Substitutions in a nanobody against HypA

The target is the bacterial hydrogenase maturation factor HypA.

Target sequence: MHELSIVSGIVESVLDFVEAREIKKVLGVRLAVGELTHLEIEQLQFCYTALVEQTAVQGSTLEVDVVPARVSCPHCLYEGLPKYWEDALSMAPVPTLQCPQCGKATEATQGHECAIKTIKYVT

Starting nanobody, numbered sequentially along its chain: EVQLVESGGGLVQPGRSLTLSCAASGSISPLSVMGWYRQAPGKQRELVAAIAKGVTDYADSVKGRFTISRDNAKNSIYLQMNSLRPEDTALYYCARIATYGDPEQYWGQGTQVTVSS

The two are predicted to dock like this:
């Protein structure tokens, strides 16, 4: 659900970018995605490929740079990686906002990113 | 501005089918994410199905039973609901779903679906 809304907005942004320019072809888009968004990268790429069909940016690819989660604990002053949770049903560790030092809730300082880093194109 | 008008709700018996319709007025990009939400009494509103262009996604609770579709010529979206269950009873809303590029969410007025024996 979340991936479709994000990619729709990404494609609209790229189309707006190319609309007022003499761009022959968009080769690719590089997206920064934070671990705390819990977005599935393959799903993002699937949605991108599908949504660009029959647009000015068809055939371009989506590449994703994962931004690691980082937290700051206001209780014990820890700063660094969060505690990761392993779910028996999950293929990978899931970052939480739990402090690995004291176990209390933290503030995220990094990991909620979802933004276009670059657009690669040919004029 | 987009205005959304739902129709097709009603009272049905378990196991039966309904089709909900949502007519949009105003300009709606083919890349816009459109969807159906529902809200049962005393519960939070939840996303049921979403569509953008030809890509669809569903809540796990309705996967395989509900189908969202879009008719660009009629500027409309539909929700085909099969094998209805009492837990599908809710007020169903059509929505233009917020995206990072357009953060405003638009809602219809809702159409009631009641599944009861």
């Amino acid at each position: 659900m979340h991936e479709l809304s994000i990619v729709s907005g990404i494609v609209e942004s790229v189309l707006d970018f190319v609309e007022a320019r003499e761009i022959k072809k968009v080769l690719g888009v590089r997206l920064a995605v934070g671990e705390l968004t819990h977005l599935e990268i393959e799903q993002l790429q699937f949605c991108y490929t599908a949504l660009v069909e029959q647009t000015a940016v068809q055939g371009s690819t989506l590449e994703v740079d994962v931004v690691p989660a980082r937290v700051s604990c206001p209780h014990c002053l820890y700063e660094g990686l969060p505690k990761y949770w392993e779910d028996a049903l999950s293929m990978a560790p899931v970052p939480t906002l739990q402090c690995p030092q004291c176990g209390k809730a933290t503030e995220a300082t990094q990991g909620h990113e979802c933004a276009i880093k670059t657009i690669k194109y040919v004029t | 501005e987009v205005q959304l008008v739902e129709s097709g709700g009603g009272l049905v018996q378990p196991g039966r089918s309904l089709t909900l319709s949502c007519a949009a007025s105003g300009s709606i990009s083919p890349l816009s994410v459109m969807g159906w939400y529902r809200q049962a009494p005393g519960k939070q509103r939840e996303l049921v199905a979403a569509i953008a262009k030809g890509v669809t996604d569903y809540a796990d609770s309705v996967k395989g039973r509900f189908t969202i579709s879009r008719d660009n010529a009629k500027n409309s979206i539909y929700l085909q609901m099969n094998s209805l269950r009492p837990e599908d009873t809710a007020l169903y809303y059509c929505a233009r779903i917020a995206t990072y590029g357009d953060p405003e969410q638009y809602w219809g007025q809702g159409t009631q679906v009641t599944v009861s024996s």

Every structure here, and every gain, loss or lack of change in binding, is a computational estimate rather than a measurement.

1. Is the mutant with alanine 98 to histidine, in the binder's CDR3 loop, a stronger or weaker binder than the starting design? Neither: the two are predicted to be about on par. Neither can be placed reliably on HypA, so there are no contacts to compare, and the start remains the running best.

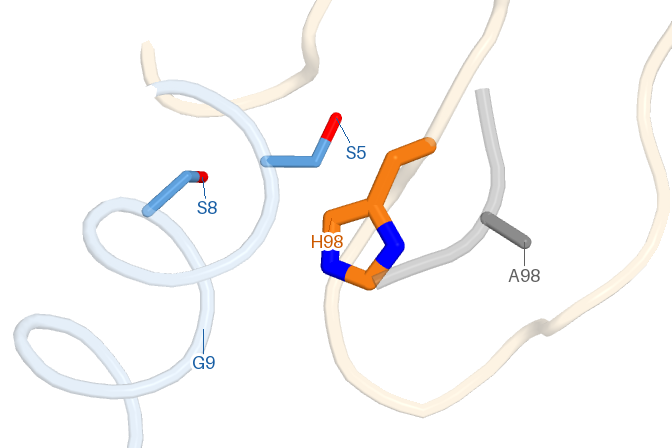
Alanine 98 to histidine, with the old side chain in gray, the new one in orange, and target residues Ser5, Ser8 and Gly9 in blue. Only one of the repeated predictions is pictured each time, with dashes for its possible hydrogen bonds; the text counts only contacts that most of the models share.

2. What's the binding verdict on aspartate 57 to leucine plus tyrosine 58 to phenylalanine, both in CDR2? Unfavorable: predicted binding is weaker. The binder's position is still uncertain, and the loss cannot be assigned to either substitution.

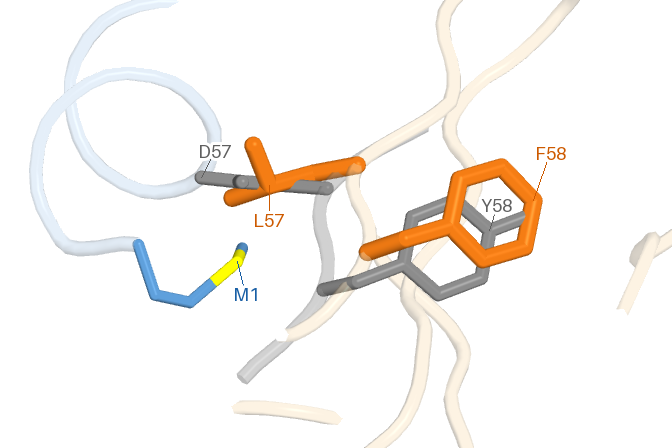
Aspartate 57 to leucine and tyrosine 58 to phenylalanine, with target Met1.

3. Is binding lower or higher after leucine 31 to asparagine, in CDR1? Lower, by the prediction. A polar amide may be a poor replacement for a useful hydrophobic side chain, though there is no trustworthy arrangement of the complex to check this against.

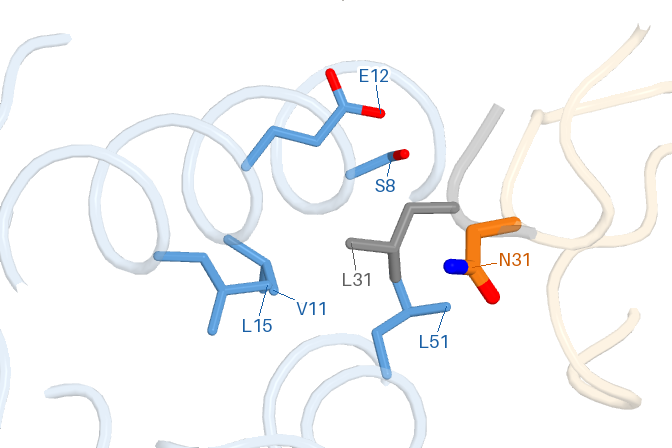
Leucine 31 to asparagine, with target Ser8, Val11, Glu12, Leu15 and Leu51.

4. Does the mutant with aspartate 57 to alanine in CDR2 and threonine 99 to isoleucine in CDR3 bind more poorly than the running best, or not? It does, according to the calculation. With no settled placement before or after, contacts cannot explain why.

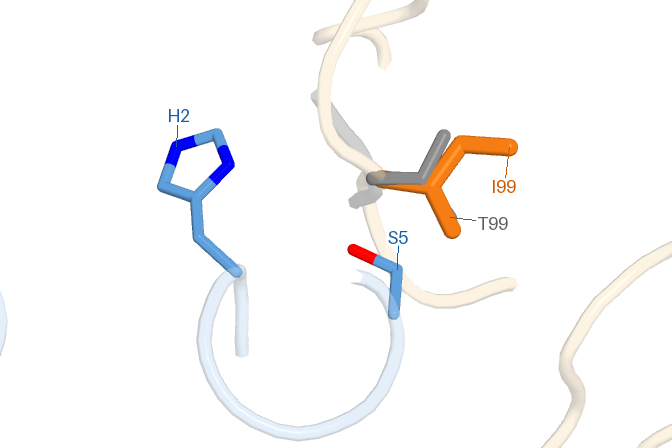
Threonine 99 to isoleucine, with the old binder laid onto the new pose beside target His2 and Ser5.

5. Suppose CDR2 receives lysine 53 to serine and tyrosine 58 to isoleucine: what happens to binding? Predicted binding decreases. A positive charge and an aromatic ring go together, and the complex is too uncertain to show which matters. The start is still the running best.

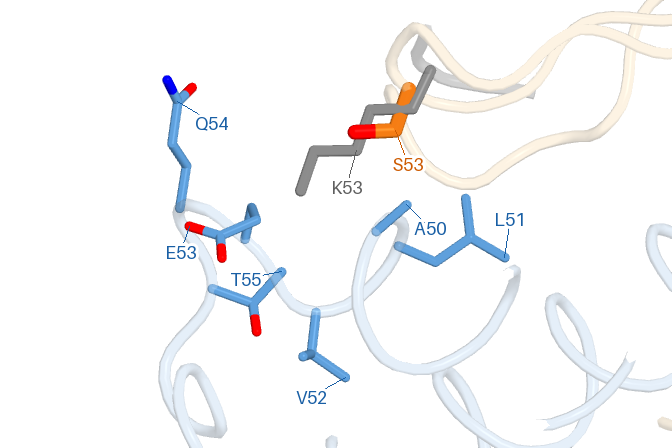
Lysine 53 to serine, with the target stretch from Ala50 to Thr55.

6. Is aspartate 102 to arginine, in CDR3, harmful or helpful? Helpful, by the prediction, and this mutant becomes the running best. The binder now takes up a well-defined position, with Arg102 lying against target Glu12 and forming a salt bridge to it. Reversing the charge probably turns repulsion from this helix residue into attraction.

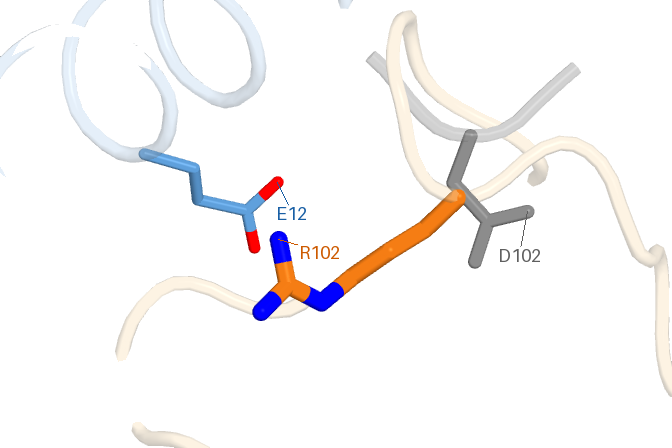
Aspartate 102 to arginine, with target Glu12.

7. The binder's Tyr58 only grazes target Met1, and its Ala98 only grazes target Ser5. Is the mutant with tyrosine 58 to phenylalanine and alanine 98 to leucine a stronger or weaker binder than the running best? Weaker, as computed, so neither is kept. Phe58 still just brushes Met1, Leu98 makes a backbone hydrogen bond to Ser5, and binder Tyr100 gains contact with target Ile6. These added contacts do not explain the loss.

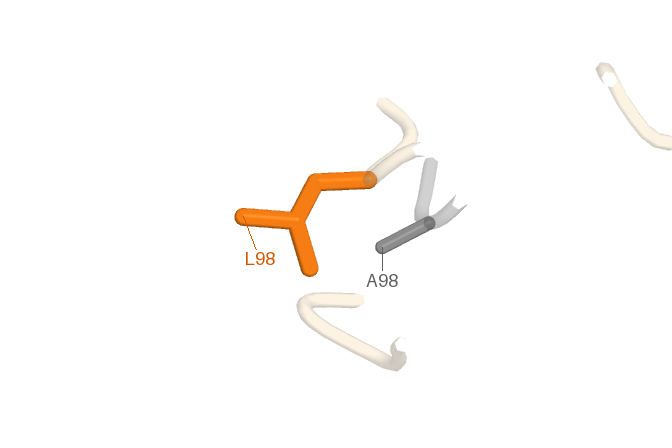
Alanine 98 to leucine, with no target residue close enough to be drawn.

8. In CDR2, Val55 rests against target Leu4. What's the binding verdict on valine 55 to aspartate? Very unfavorable: predicted binding is far weaker, and the binder loses its defined placement. The likely reason is that a carboxylate beside leucine must shed water without gaining a polar partner. Val55 stays.

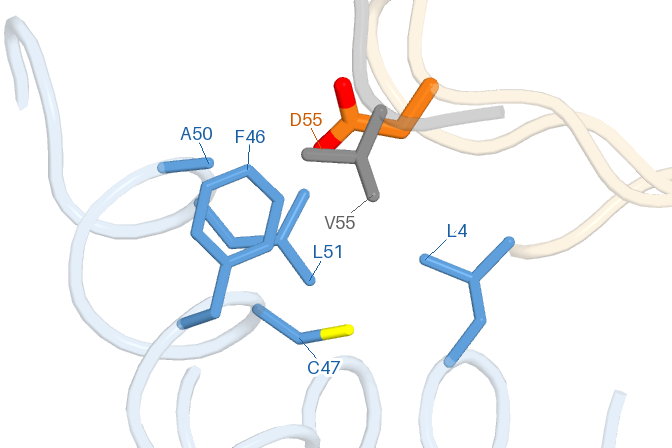
Valine 55 to aspartate, with target Leu4, Phe46, Cys47, Ala50 and Leu51.

9. In CDR3, Tyr100 lies over target Gly9, while Arg102 pairs with target Glu12. Is binding lower or higher after tyrosine 100 to isoleucine and arginine 102 to glycine? Lower in the model, so the running best stands. Ile100 merely skims target Ser5, Ile6, Gly9 and Cys114, and Gly102 holds no lasting contact. Losing either the ring's packing or the salt bridge could be responsible.

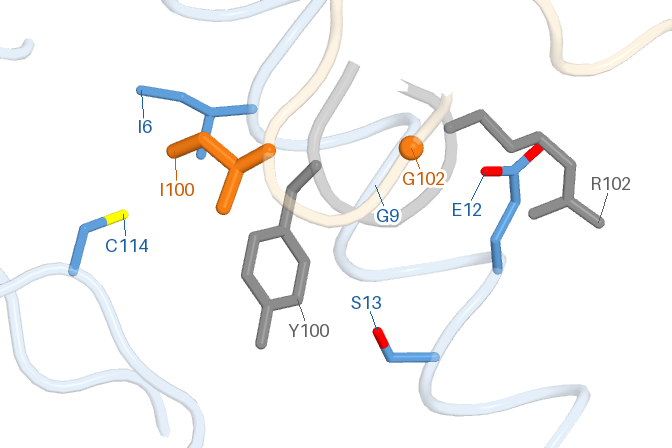
Tyrosine 100 to isoleucine and arginine 102 to glycine, with target Ile6, Gly9, Glu12, Ser13 and Cys114.

10. Ser29 in CDR1 has no consistent contact with HypA, and Thr99 in CDR3 sits against target Ser5. Does the mutant with serine 29 to lysine and threonine 99 to isoleucine bind more poorly than the running best, or not? No, it is predicted to bind more strongly, and both substitutions are carried forward. Lys29 finds no steady partner either, but Ile99 spreads across target Ser5, Ser8 and Gly9. Binder Tyr100 also gains a backbone-to-backbone hydrogen bond with Ser5 and packing against target Ile6. A closer fit along the helix may be the cause, though a contribution from Lys29 cannot be excluded.

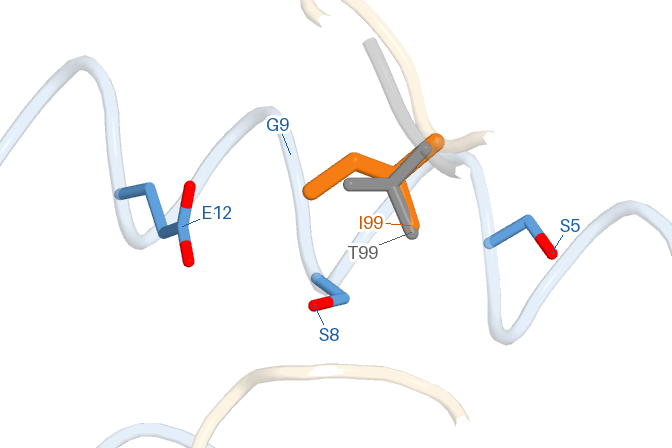
Threonine 99 to isoleucine, with target Ser5, Ser8, Gly9 and Glu12.

11. Lys53 in CDR2 leans on target Leu51 and hydrogen bonds to the backbone of target Leu51 and Glu53. If lysine 53 to histidine is introduced, what happens to binding? Predicted binding decreases sharply, so lysine stays. His53 keeps the packing and the bond to Glu53 but loses the bond to Leu51. Elsewhere, binder Val55 gains contact with target Ala50, binder Val33 leaves target Leu4, and binder Tyr100 loses its backbone bond to target Ser5. The shorter, stiffer side chain may be unable to match lysine's reach without shifting the binder.

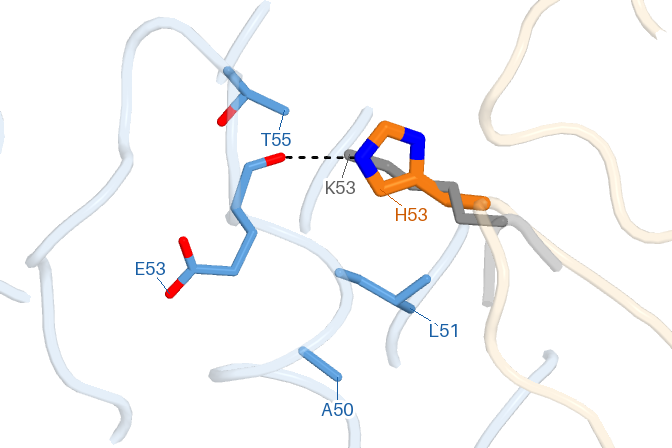
Lysine 53 to histidine, with target Ala50, Leu51, Glu53 and Thr55.

12. The binder's Asp57 touches target Met1 and hydrogen bonds to its backbone, while Ile99 covers target Ser5, Ser8 and Gly9. Is aspartate 57 to proline, together with isoleucine 99 to threonine, harmful or helpful? Harmful, the prediction says, and the pair is dropped. Pro57 contacts Met1 and target Leu4 but offers no hydrogen bond. Thr99 reaches only Ser5, and binder Tyr100 loses its backbone bond to Ser5 and its contact with target Ile6. Both loops give something up, so either substitution could be at fault.

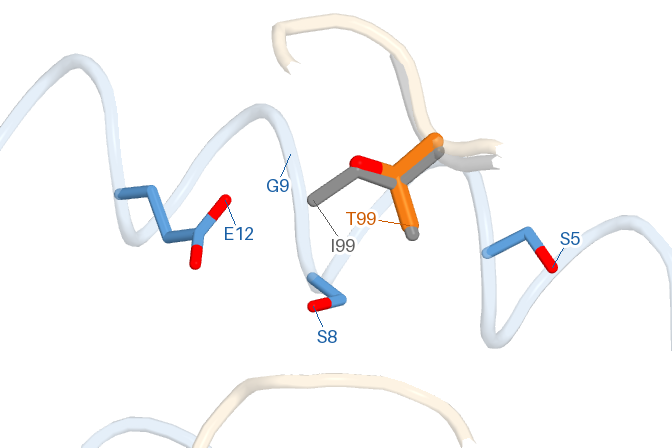
Isoleucine 99 to threonine, with target Ser5, Ser8, Gly9 and Glu12.

13. Ala52 in CDR2 meets target Leu4, and Tyr100 in CDR3 lies against target Ile6, Gly9 and Ile10, its backbone bonded to that of Ser5. Is the mutant with alanine 52 to valine and tyrosine 100 to aspartate a stronger or weaker binder than the running best? Weaker, as modelled. Val52 reaches target Leu51 as well as Leu4, but Asp100 has no stable contact. Binder Val33 also loses Leu4, and binder Arg102 its salt bridge to target Glu12. A small acid probably suits the ring's nonpolar site poorly, although the bulkier valine may contribute too.

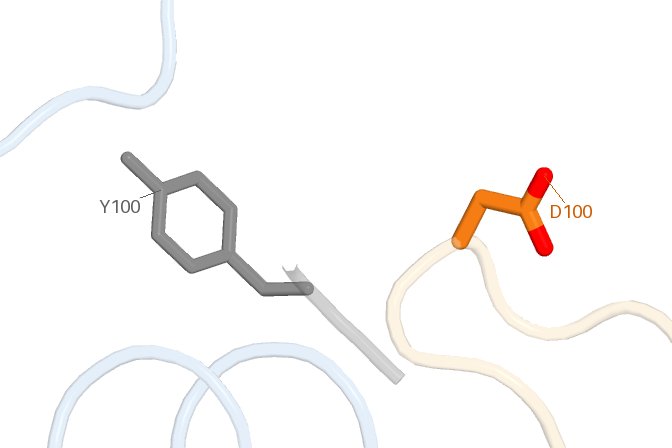
Tyrosine 100 to aspartate, with the old binder laid onto the new pose and no target residue near enough to be drawn.

14. Val33 in CDR1 and Ala52 in CDR2 both press against target Leu4. What's the binding verdict on valine 33 to isoleucine plus alanine 52 to leucine? Strongly unfavorable: binding is expected to be far weaker, and the binder can no longer be placed reliably. Both side chains remain hydrophobic but grow, which suggests crowding around Leu4, though their separate effects are unknown.

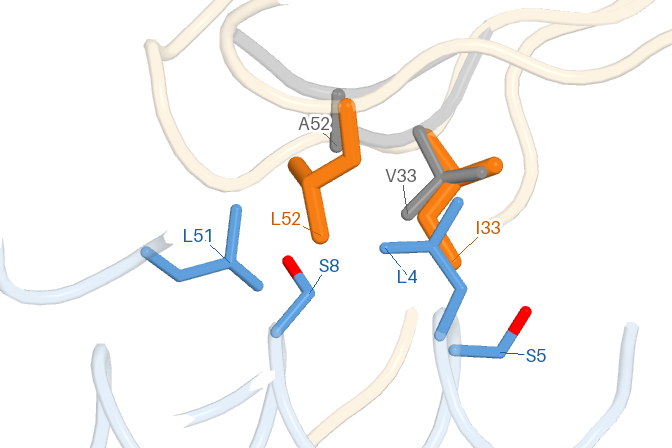
Alanine 52 to leucine and valine 33 to isoleucine, with the mutant laid onto the earlier design's pose beside target Leu4, Ser5, Ser8 and Leu51.

15. The running best still has Val33 on target Leu4 and Lys53 bonded to the target backbone at Leu51 and Glu53. Is binding lower or higher after valine 33 to glycine and lysine 53 to methionine? Far lower, by the calculation, with no dependable arrangement of the complex. Glycine has no side chain to pack, and methionine is long like lysine but lacks its hydrogen-bonding amine. Either loss might unseat the binder.

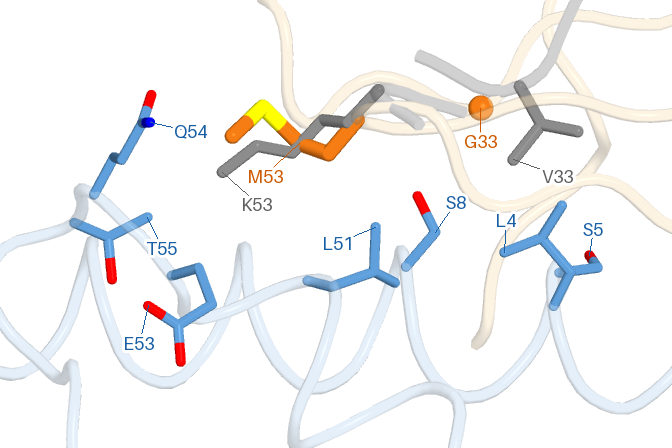
Lysine 53 to methionine and valine 33 to glycine, with target residues including Leu4, Ser5, Leu51 and Glu53.

16. The binder's Lys53 holds the target backbone near Leu51, while its Tyr100 lies along the target helix at Ser5, Ile6, Gly9 and Ile10. Does the mutant with lysine 53 to arginine and tyrosine 100 to histidine bind more poorly than the running best, or not? Yes, far more poorly in the prediction, so neither is kept. Arg53 still touches Leu51 but makes none of lysine's backbone bonds, and His100 retains only Ile6. Positive charge alone seems insufficient to preserve the bonds at position 53, though the smaller ring at 100 may share the blame for the drop.

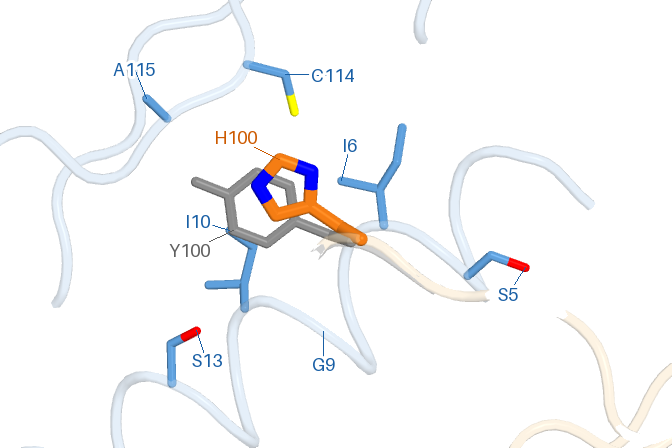
Tyrosine 100 to histidine, with target residues including Ser5, Ile6, Gly9, Ile10 and Cys114.

17. The binder's Arg102 forms a salt bridge with target Glu12. If arginine 102 to asparagine is introduced, what happens to binding? Computed binding decreases, and arginine stays. Asn102 makes no persistent contact with HypA. Since a neutral residue falls short here, arginine's advantage over the original aspartate probably includes real attraction to Glu12, beyond simply removing a negative charge.

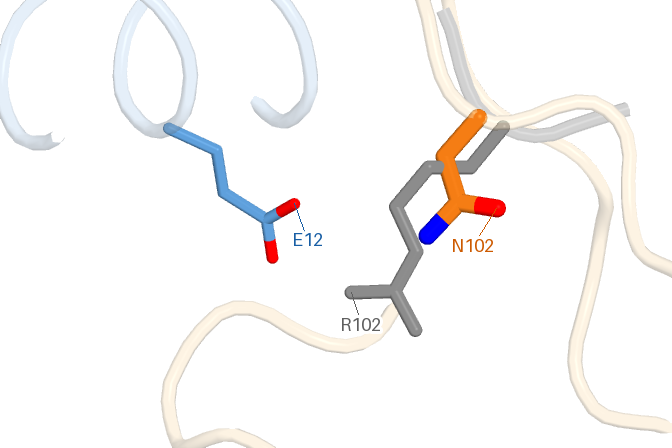
Arginine 102 to asparagine, with target Glu12.

18. In CDR3, Ile99 covers target Ser5, Ser8 and Gly9, and Tyr100 contacts target Ile6, Gly9 and Ile10 while bonding to the Ser5 backbone. Is isoleucine 99 to threonine, together with tyrosine 100 to tryptophan, harmful or helpful? Very helpful: predicted binding is far stronger, and this mutant becomes the running best. Thr99 touches only Ser5, but Trp100 keeps tyrosine's contacts, extends to target Ser13, Cys114 and Ile116, and hydrogen bonds to the Cys114 backbone. Binder Arg102 also settles against target Glu12. The larger indole ring appears to bridge the target's helix and strand. That makes it the likelier source of the gain, although the two substitutions arrive together.

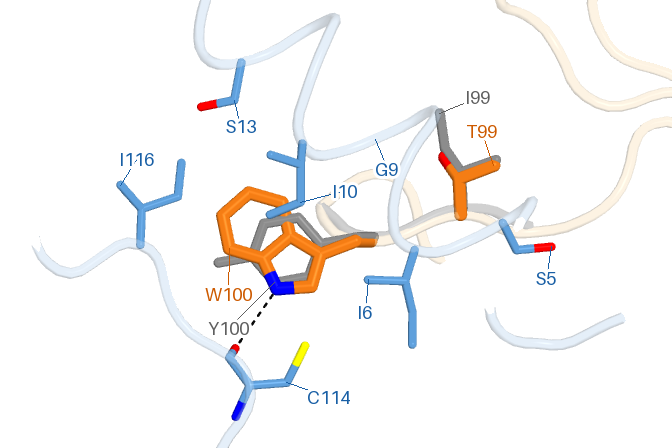
Tyrosine 100 to tryptophan and isoleucine 99 to threonine, with target Ser5, Ile6, Gly9, Ile10, Ser13, Cys114 and Ile116.

19. The binder's Trp100 spans that helix and strand, with hydrogen bonds to the target backbone at Ser5 and Cys114. Is the tryptophan 100 to phenylalanine mutant a stronger or weaker binder than the running best? Far weaker, as predicted. Phe100 makes only glancing contact with target Ile6, Gly9 and Cys114, and a new hydrogen bond from binder Thr99 to target Glu12 does not compensate. This single substitution isolates tryptophan's importance, which probably comes from its larger surface and a ring NH that phenylalanine lacks.

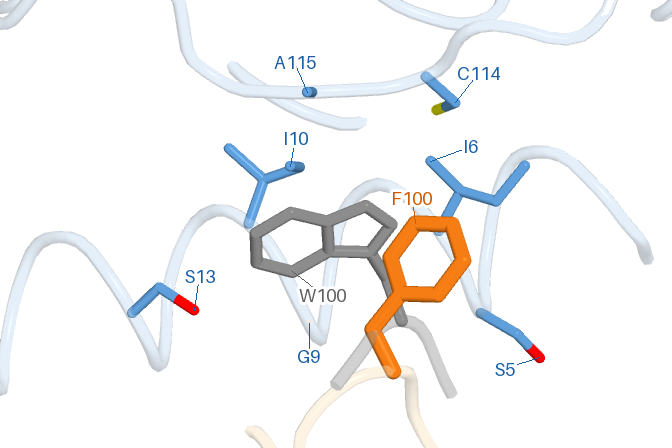
Tryptophan 100 to phenylalanine, with target residues including Ile6, Gly9, Ile10, Ser13 and Cys114.

The best design overall is mutant 18, which has a confidently modelled interface and is predicted to bind far more strongly than the start. It carries serine 29 to lysine, tyrosine 100 to tryptophan and aspartate 102 to arginine, with position 99 back at its original threonine.

Final sequence: EVQLVESGGGLVQPGRSLTLSCAASGSIKPLSVMGWYRQAPGKQRELVAAIAKGVTDYADSVKGRFTISRDNAKNSIYLQMNSLRPEDTALYYCARIATWGRPEQYWGQGTQVTVSS

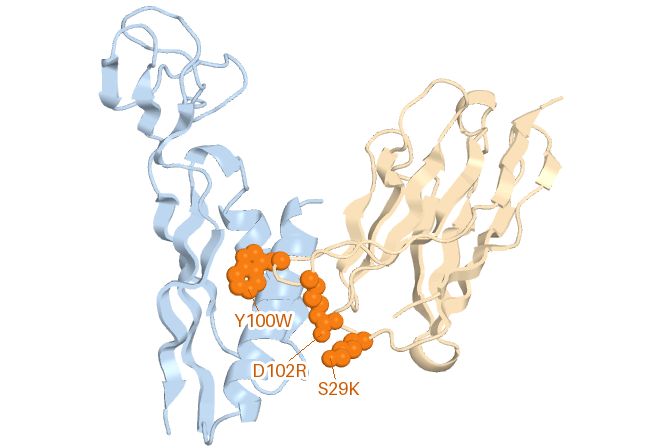
The whole final complex, with the target in pale blue, the binder in pale orange, and side chains that differ from the start as orange spheres.

What does HypA want from a binder? The predictions favor a CDR3 that lies along the target's N-terminal helix. Tryptophan at binder position 100 covers target Ile6, Gly9, Ile10 and Ser13 and reaches the strand at Cys114 and Ile116, while arginine at 102 pairs with target Glu12. Position 99 accommodates threonine or isoleucine against target Ser5, and neither that choice nor Lys29 is tested alone.

In the other loops, the predictions favor compact hydrophobic side chains, Val33, Ala52 and Val55, around target Leu4, and Leu31 against target Val11, Glu12 and Leu51. Lysine suits position 53, where it bonds to the target backbone at Leu51 and Glu53. The binder's Asp57 and framework Leu47 meet target Met1.

The clearest things to avoid, each predicted to weaken binding on its own, are asparagine at 31 or 102, histidine at 53, aspartate at 55 and phenylalanine in place of Trp100. Paired substitutions also argue, less directly, against resizing the side chains at 33 and 52, replacing Asp57 or Tyr58, and putting smaller residues at 100.